Mutations in a nanobody designed against SoxZ

The target was the thiosulfate oxidation carrier complex protein SoxZ from Chitinimonas.

Target sequence: MSIRIAAKLLKDITEIEVRATGPSEDGQRADPKTGKLIPINYLQQLLIKVDGRLLTEAHLGGGLSANNVFLFKARSLRPGATITVEWTRTEETRGKDGRPSTAQKTGSETLILGK

Starting nanobody, numbered sequentially along its chain: QVQLVESGGGPVEAGGSLRLSCAASGRYFIVFFMAWFRQAPGKEREFLSVLQEVDGKTSIADSVKGRFTMSRDPAKITVYLQMNGLKPEDTAVYYCAASSWYSVDFGKDAEDYDDWGQGTQVTVSS

In silico complex, binder last:
């Protein structure tokens, strides 16, 4: 999962751009070489935080592309503010009995604004 | 939006020097990066150098390191490119660029910049 955070400070607002790149498989697509279903692997959720406080959350699914751009507006942030993106993915795993199951994986990326 | 005006280009003999200037103007907003690129005929734009406006730090492309130096006028949003030891392969249109977006590992790709000057021609003769 790759996250790129960019910010643009304007007089009254700050624009925040989040680029999220990663596999987006809902378990319904077949691999053209093998004919087998590609394992479930998709971006489920993004949390956008500034200085530790939640600004917004996005609930997502396997229908998104592998490359997504999310645009947010916040009230004017100052240089030195910390923008954190926390992500959650749903990935197919092998269950104890060999049957497919899913698990969540999490991670984060942080940008310290213009300092 | 930032308006950018390059100057200082022109013909020069091999081994010579030129100093390019880029003056920025426009409505207030924060400019995080100023950069120099060049484009030779039939080639893609090539990154040369970037300056971070917050602290004045610069990074120079390896291809011109030791010959080119980027600097700024701290009183204005004006940047300079000092070009020494010029070679015929340095012949290109030189562009100034500015970005109001801040991100890590930013500033070396043309796609990182949202404002561009019209360019100034540098022609290095043998």
């Amino acid at each position: 999962m790759s996250i790129r955070i960019a910010a643009k400070l304007l007089k009254d607002i700050t624009e925040i751009e989040v680029r999220a790149t990663g596999p987006s498989e809902d378990g319904q697509r077949a691999d053209p070489k093998t004919g087998k279903l590609i394992p479930i692997n998709y971006l489920q959720q993004l949390l956008i935080k500034v200085d530790g406080r939640l600004l917004t959350e996005a609930h997502l699914g396997g229908g998104l592309s592998a490359n997504n751009v999310f645009l947010f507006k916040a009230r004017s942030l100052r240089p030195g503010a910390t923008i954190t993106v926390e992500w959650t993915r749903t990935e197919e795993t092998r269950g104890k009995d060999g049957r497919p199951s899913t698990a969540q994986k999490t991670g984060s990326e942080t940008l310290i604004l213009g300092k | 939006q930032v308006q950018l005006v390059e100057s200082g280009g022109g013909p020069v003999e091999a081994g010579g020097s030129l100093r390019l200037s880029c003056a920025a103007s426009g409505r207030y907003f924060i400019v995080f990066f100023m950069a120099w690129f060049r484009q030779a005929p039939g080639k893609e734009r090539e990154f040369l150098s970037v300056l971070q406006e917050v602290d004045g730090k610069t990074s120079i492309a390896d291809s011109v390191k030791g010959r080119f130096t980027m600097s700024r006028d701290p009183a204005k949003i004006t940047v300079y490119l000092q070009m020494n030891g010029l070679k015929p392969e340095d012949t290109a249109v030189y562009y100034c660029a500015a970005s109001s977006w801040y991100s890590v590992d930013f500033g070396k790709d043309a796609e990182d910049y949202d404002d561009w000057g019209q360019g100034t021609q540098v022609t290095v003769s043998s």

All structures and binding outcomes described here came from computation, and none was measured.

Round 1 changed nanobody phenylalanine 32 to leucine in CDR1. The starting design, which served as the first baseline, could not be placed reliably on SoxZ, so Phe32 had no assignable contacts. The mutation was predicted to be damaging and was dropped. The variant's placement was also uncertain, leaving the result unexplained.

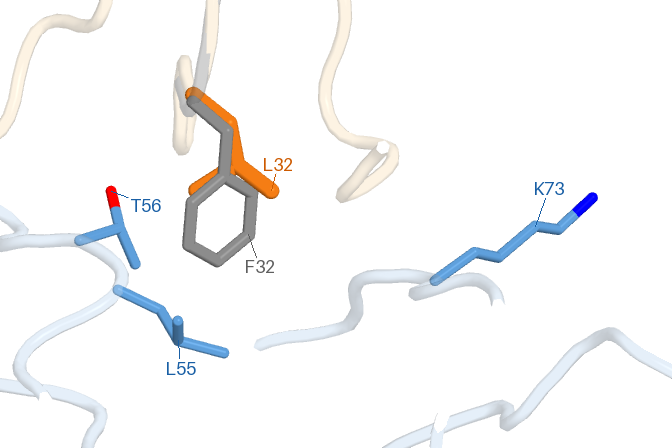
Phenylalanine 32 to leucine near target Leu55, Thr56 and Lys73, with the old binder laid onto the new pose (old side chain gray, new orange, target residues blue). In every panel, a dashed line is a polar contact in that particular model; the text counts only contacts that most of the models share.

Round 2 changed aspartate 112 to glutamine, removing a CDR3 charge with no known partner. By the model, the variant was less likely to bind. No dependable pose emerged to show why.

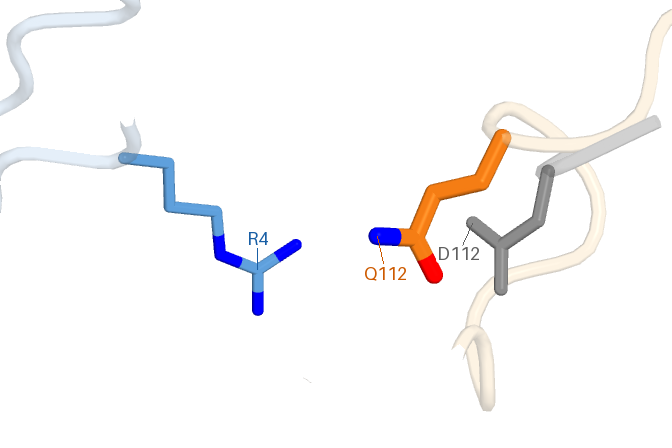
Aspartate 112 to glutamine, with target Arg4.

Round 3 combined tryptophan 101 to aspartate with aspartate 112 to glutamine, both at CDR3 positions with undefined contacts. The pair was predicted to be damaging. The complex remained unresolved, and the share due to Asp101 could not be separated.

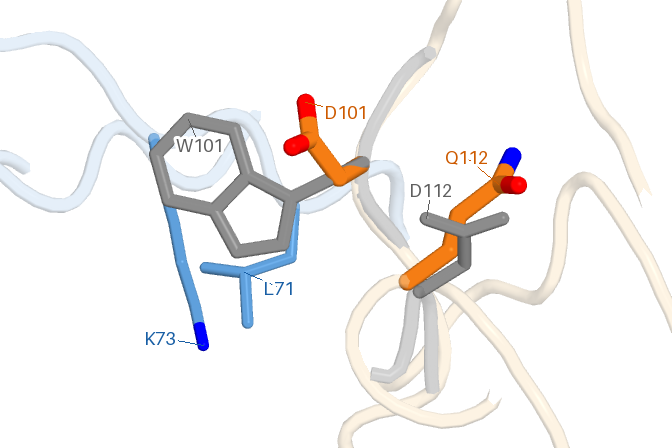
Tryptophan 101 to aspartate and aspartate 112 to glutamine near target Leu71 and Lys73, with the old binder overlaid on the new pose.

Round 4 changed tryptophan 101 to glutamine, exchanging the same large aromatic side chain for a neutral polar one. Binding became less likely in the model, with no trustworthy contacts to suggest a cause.

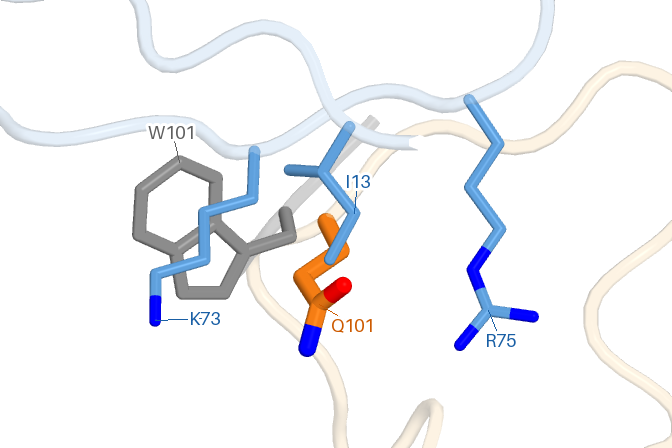
Tryptophan 101 to glutamine near target Ile13, Lys73 and Arg75, with the old binder overlaid on the new pose.

Round 5 changed serine 100 to arginine in CDR3, where the serine's partners were unknown. This was predicted to be damaging. The long, positively charged side chain could not be located reliably against the target.

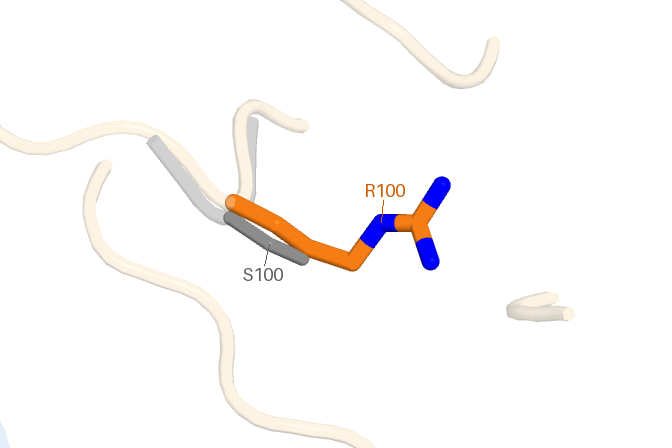
Serine 100 to arginine, with the old binder overlaid on the new pose and no target residue near enough to draw.

Round 6 changed tyrosine 102 to phenylalanine, deleting a CDR3 hydroxyl of undetermined role. The model rated the variant less likely to bind. Its pose was too uncertain to interpret, and the starting design remained the baseline.

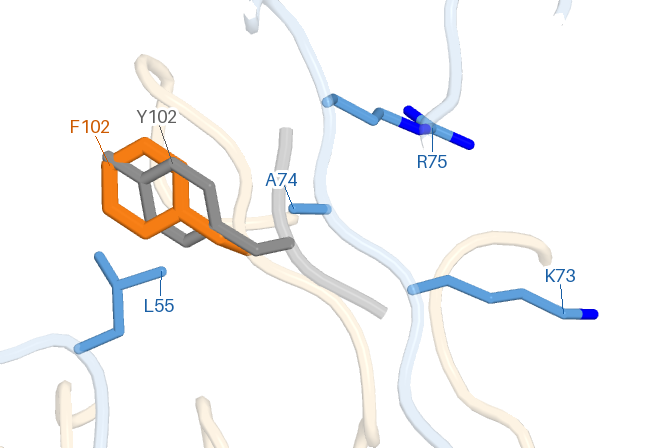
Tyrosine 102 to phenylalanine near target Leu55, Lys73, Ala74 and Arg75, with the old binder overlaid on the new pose.

Round 7 changed phenylalanine 29 to alanine, removing a CDR1 ring with no established contacts. The mutation was predicted to be strongly advantageous, and the variant became the baseline. The nanobody now adopted a well-defined pose, with Ala29 against target Lys8 and Leu10, where a strand runs into a loop. The bulky ring may have prevented a close approach that a methyl group allowed.

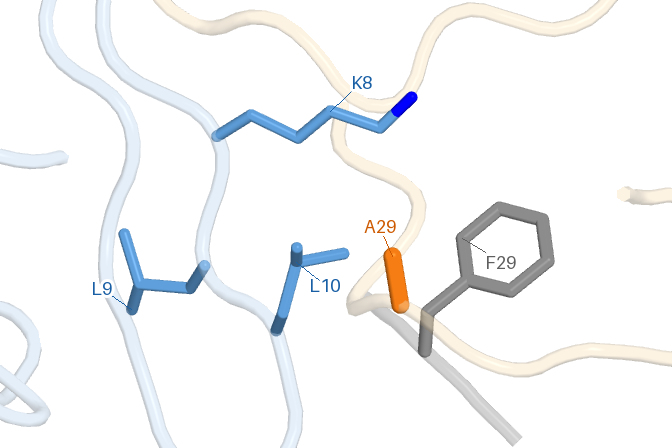
Phenylalanine 29 to alanine, with target Lys8, Leu9 and Leu10.

Round 8 changed serine 103 to isoleucine in CDR3. The serine had hydrogen-bonded to the backbone of target Ile5 and rested against Ala6. By the model, binding became far less likely, and the defined pose was lost. Isoleucine has no hydroxyl, and its branched side chain probably fitted poorly so near the target strand.

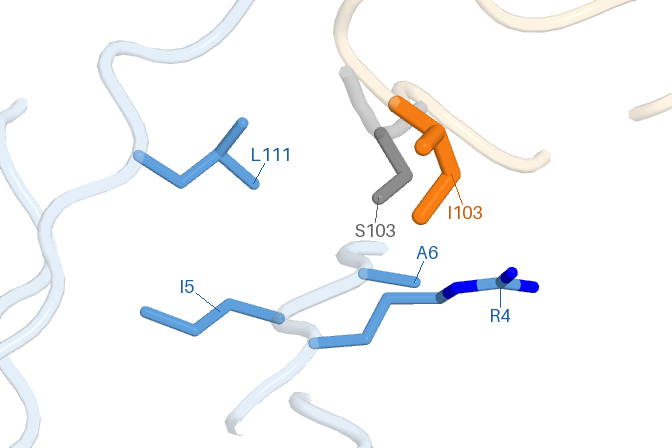
Serine 103 to isoleucine, laid onto the earlier pose, with target Arg4, Ile5, Ala6 and Leu111.

Round 9 changed phenylalanine 106 to glutamine in CDR3, where the ring had lain against target Arg4. The prediction was severely damaging, and the variant could no longer be placed with confidence. An aromatic face can stack on arginine's flat, charged group, support that glutamine presumably failed to replace.

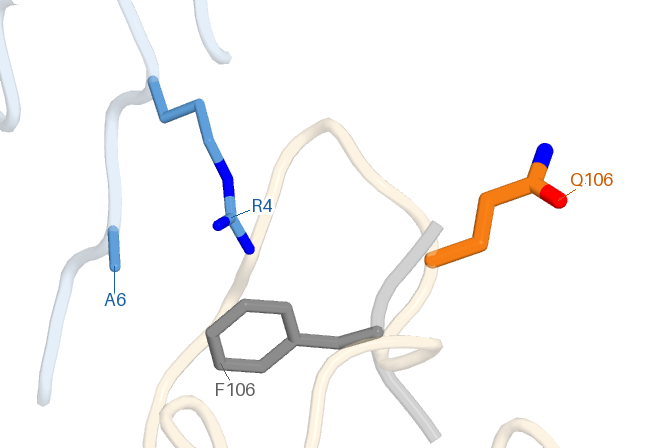
Phenylalanine 106 to glutamine, with target Arg4 and Ala6.

Round 10 paired isoleucine 30 to threonine in CDR1 with valine 54 to leucine in CDR2. Ile30 had touched target Leu9 and shared a backbone hydrogen bond with it, while Val54 had contacted target Lys115. The pair was predicted to be advantageous and entered the baseline. Thr30 kept both interactions, and Leu54 now met target Pro79 and Gly114. Leucine's longer reach may have suited these loops, but neither mutation was tested alone.

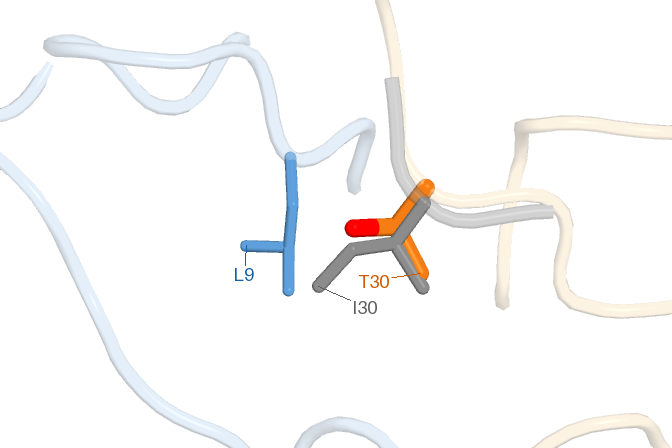
Isoleucine 30 to threonine, with target Leu9.

Round 11 combined tyrosine 102 to leucine with phenylalanine 106 to valine. Tyr102 had hydrogen-bonded to the backbones of target Ala7 and Lys115 and covered Leu111, Leu113 and Gly114, while Phe106 had contacted target Arg4. The variant was much less likely to bind, by the model. Leu102 retained only the backbone bond to Ala7 and the contact with Leu113, Val106 had no lasting partner, and nanobody Thr30 lost its packing against target Leu9. The smaller side chains probably could not span the surfaces the rings had covered, although their separate effects were unresolved.

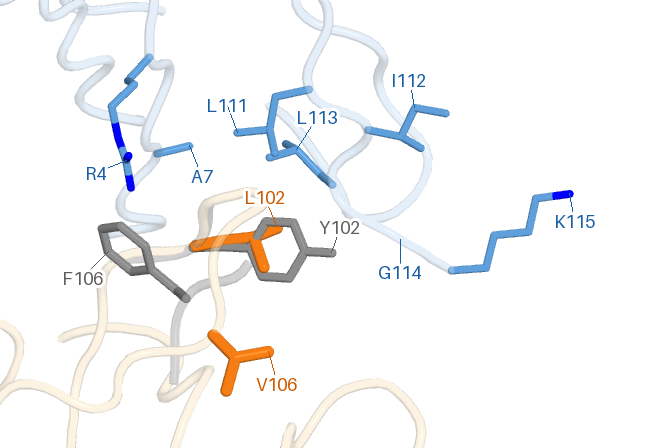
Tyrosine 102 to leucine and phenylalanine 106 to valine, with target Arg4, Ala7 and Leu111 through Lys115.

Round 12 changed serine 100 to threonine, at a position that had rested against target Lys8. Predicted to be advantageous, this mutation was carried into the baseline. Thr100 kept that contact and added a hydrogen bond to the lysine. Its extra methyl group may have oriented the hydroxyl while adding little bulk.

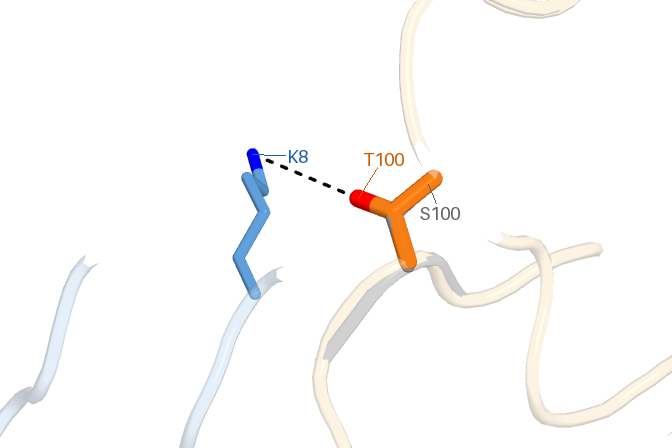
Serine 100 to threonine, with target Lys8.

Round 13 combined lysine 57 to alanine in CDR2 with valine 104 to lysine in CDR3. Lys57 had made no consistent contact, and Val104 had only grazed target Ile5 and Leu111. The pair was predicted to be tolerated, with essentially no change, and was not kept. Ala57 stayed unengaged, while Lys104 brushed the same residues and target Glu109. Both positions seemed peripheral.

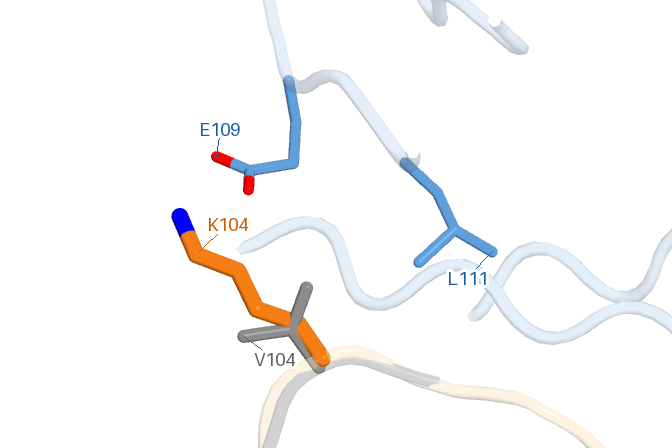
Valine 104 to lysine, with target Glu109 and Leu111.

Round 14 applied serine 103 to isoleucine to the updated baseline, where the serine still bonded to the backbone of target Ile5 and touched Ala6. The model judged binding less likely. Ile103 stayed against Ala6 but lost the hydrogen bond, and nanobody Phe106 came away from target Arg4. This suggested that the serine helped hold the neighboring stretch of CDR3 in place.

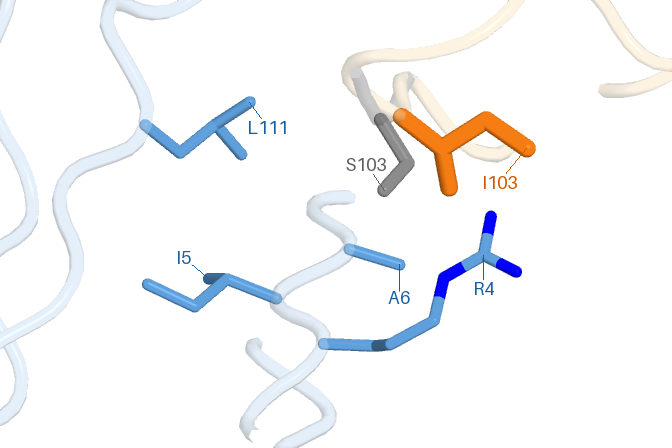
Serine 103 to isoleucine, with target Arg4, Ile5, Ala6 and Leu111.

Round 15 changed threonine 100 to leucine, replacing a residue that both touched and hydrogen-bonded to target Lys8. The mutation was predicted to be damaging. Leu100 kept the packing without the bond. In CDR1, Tyr28 lost its hydrogen bond to target Lys8 and its contact with Leu10, and Thr30 lost its packing against target Leu9. A larger, nonpolar side chain probably disturbed the arrangement of both loops around the lysine.

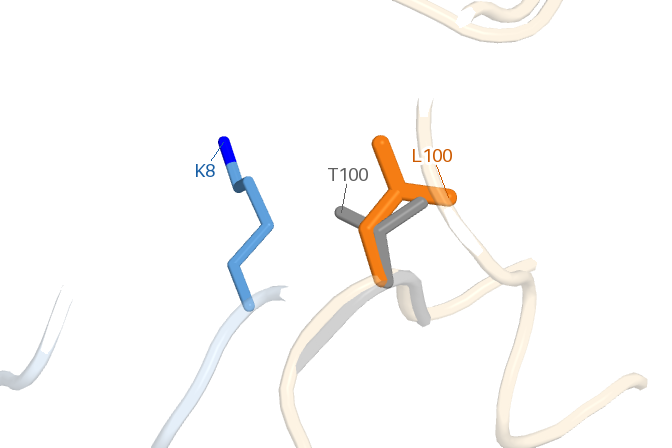
Threonine 100 to leucine, with target Lys8.

Round 16 changed phenylalanine 106 to alanine, removing the ring that lay against target Arg4. This variant was less likely to bind, according to the model. Ala106 made no stable contact, and nanobody Ser103 lost its hydrogen bond to target Ile5. Together with round 14, this implied that Ser103 and Phe106 supported each other.

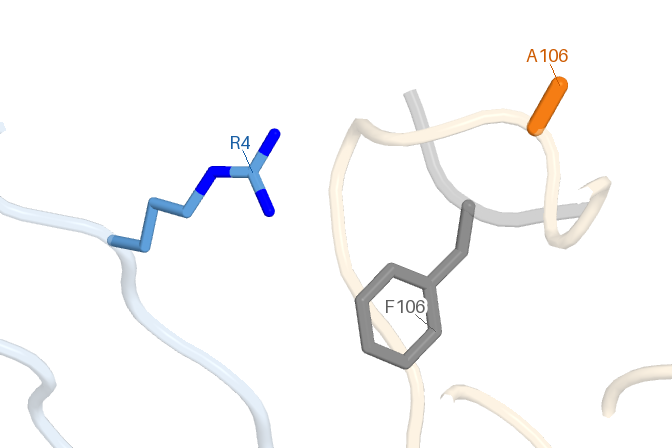
Phenylalanine 106 to alanine, with target Arg4.

Round 17 paired aspartate 112 to glutamate with tyrosine 113 to phenylalanine, at CDR3 positions that had not consistently touched the target. The combination was predicted to be damaging. Glu112 formed a salt bridge with target Arg4, Phe113 remained unengaged, and nanobody Val104 settled against target Leu111. However, nanobody Phe106 and Leu54 lost their contacts with target Arg4 and Pro79, respectively. Glutamate may have drawn the arginine away from the ring, though neither mutation was isolated.

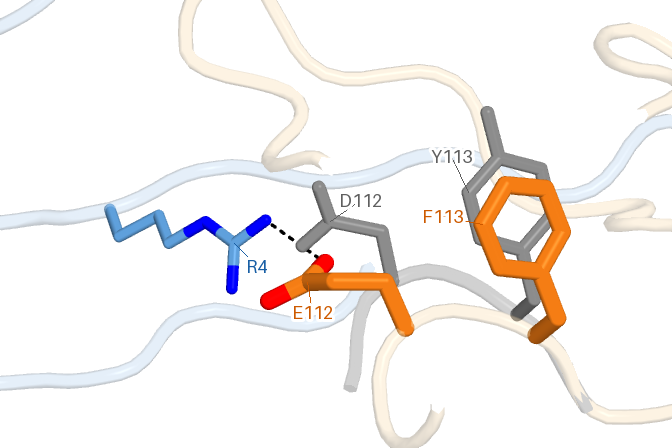
Aspartate 112 to glutamate and tyrosine 113 to phenylalanine, with target Arg4.

Round 18 combined glutamate 53 to methionine in CDR2 with serine 103 to isoleucine. Glu53 had lacked a regular partner, whereas Ser103 had engaged the backbone of target Ile5 and touched Ala6. Modelled binding became far less likely, and no reliable pose remained. Loss of the serine probably contributed, but the contacts did not explain why the drop was larger than in round 14.

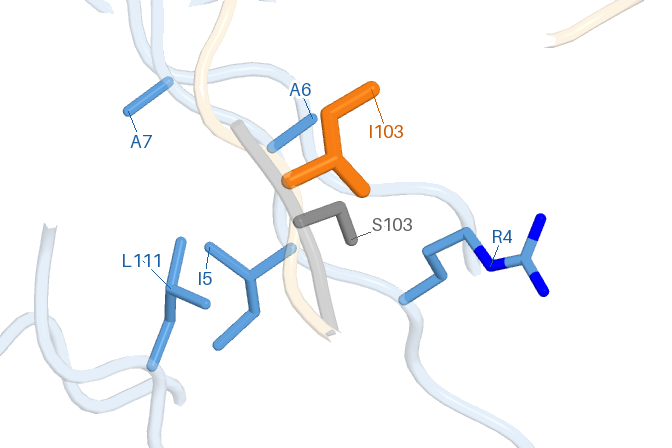
Serine 103 to isoleucine, laid onto the earlier pose, with target Arg4 through Ala7 and Leu111.

The best design was the baseline set in round 12, which the model rated far more likely to bind than the start. It carried phenylalanine 29 to alanine, isoleucine 30 to threonine, valine 54 to leucine and serine 100 to threonine.

Final sequence: QVQLVESGGGPVEAGGSLRLSCAASGRYATVFFMAWFRQAPGKEREFLSVLQELDGKTSIADSVKGRFTMSRDPAKITVYLQMNGLKPEDTAVYYCAASTWYSVDFGKDAEDYDDWGQGTQVTVSS

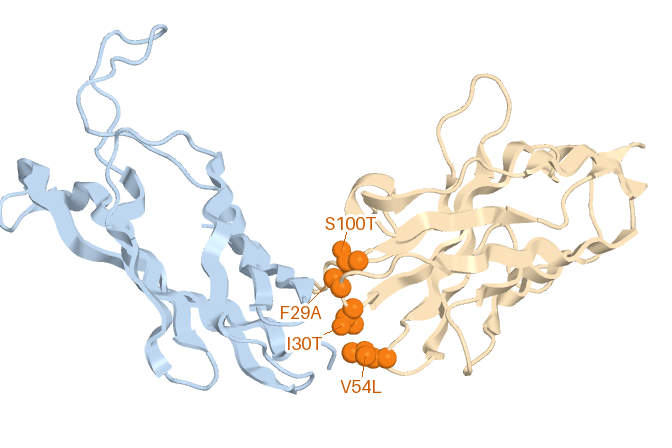
The final complex, with SoxZ pale blue, the nanobody pale orange and the side chains that differ from the start as orange spheres.

Overall, the predictions favored a binder that followed the target strand from Arg4 to Leu9, with nanobody Thr30, Tyr102 and Ser103 hydrogen-bonding to the backbones of target Leu9, Ala7 and Ile5, respectively. Close to this strand they favored small side chains on the binder: alanine at 29, threonine at 100 and serine at 103.

Aromatic residues supplied much of the surrounding packing. Nanobody Tyr28 engaged target Lys8 and Leu10, Phe32 met target Leu9 and Leu113, and Trp101 covered target Ala6 through Lys8, Glu15 and Glu17. Nanobody Tyr102 lay across target Leu111, Leu113 and Gly114, and Phe106 lay against target Arg4, while the aliphatic Leu54 reached target Pro79 and Gly114. The predictions argued against bulk at binder positions 29, 100 and 103, against removing the interface rings, most clearly Phe106, and, more tentatively, against gaining a salt bridge to target Arg4 at the expense of its aromatic contact.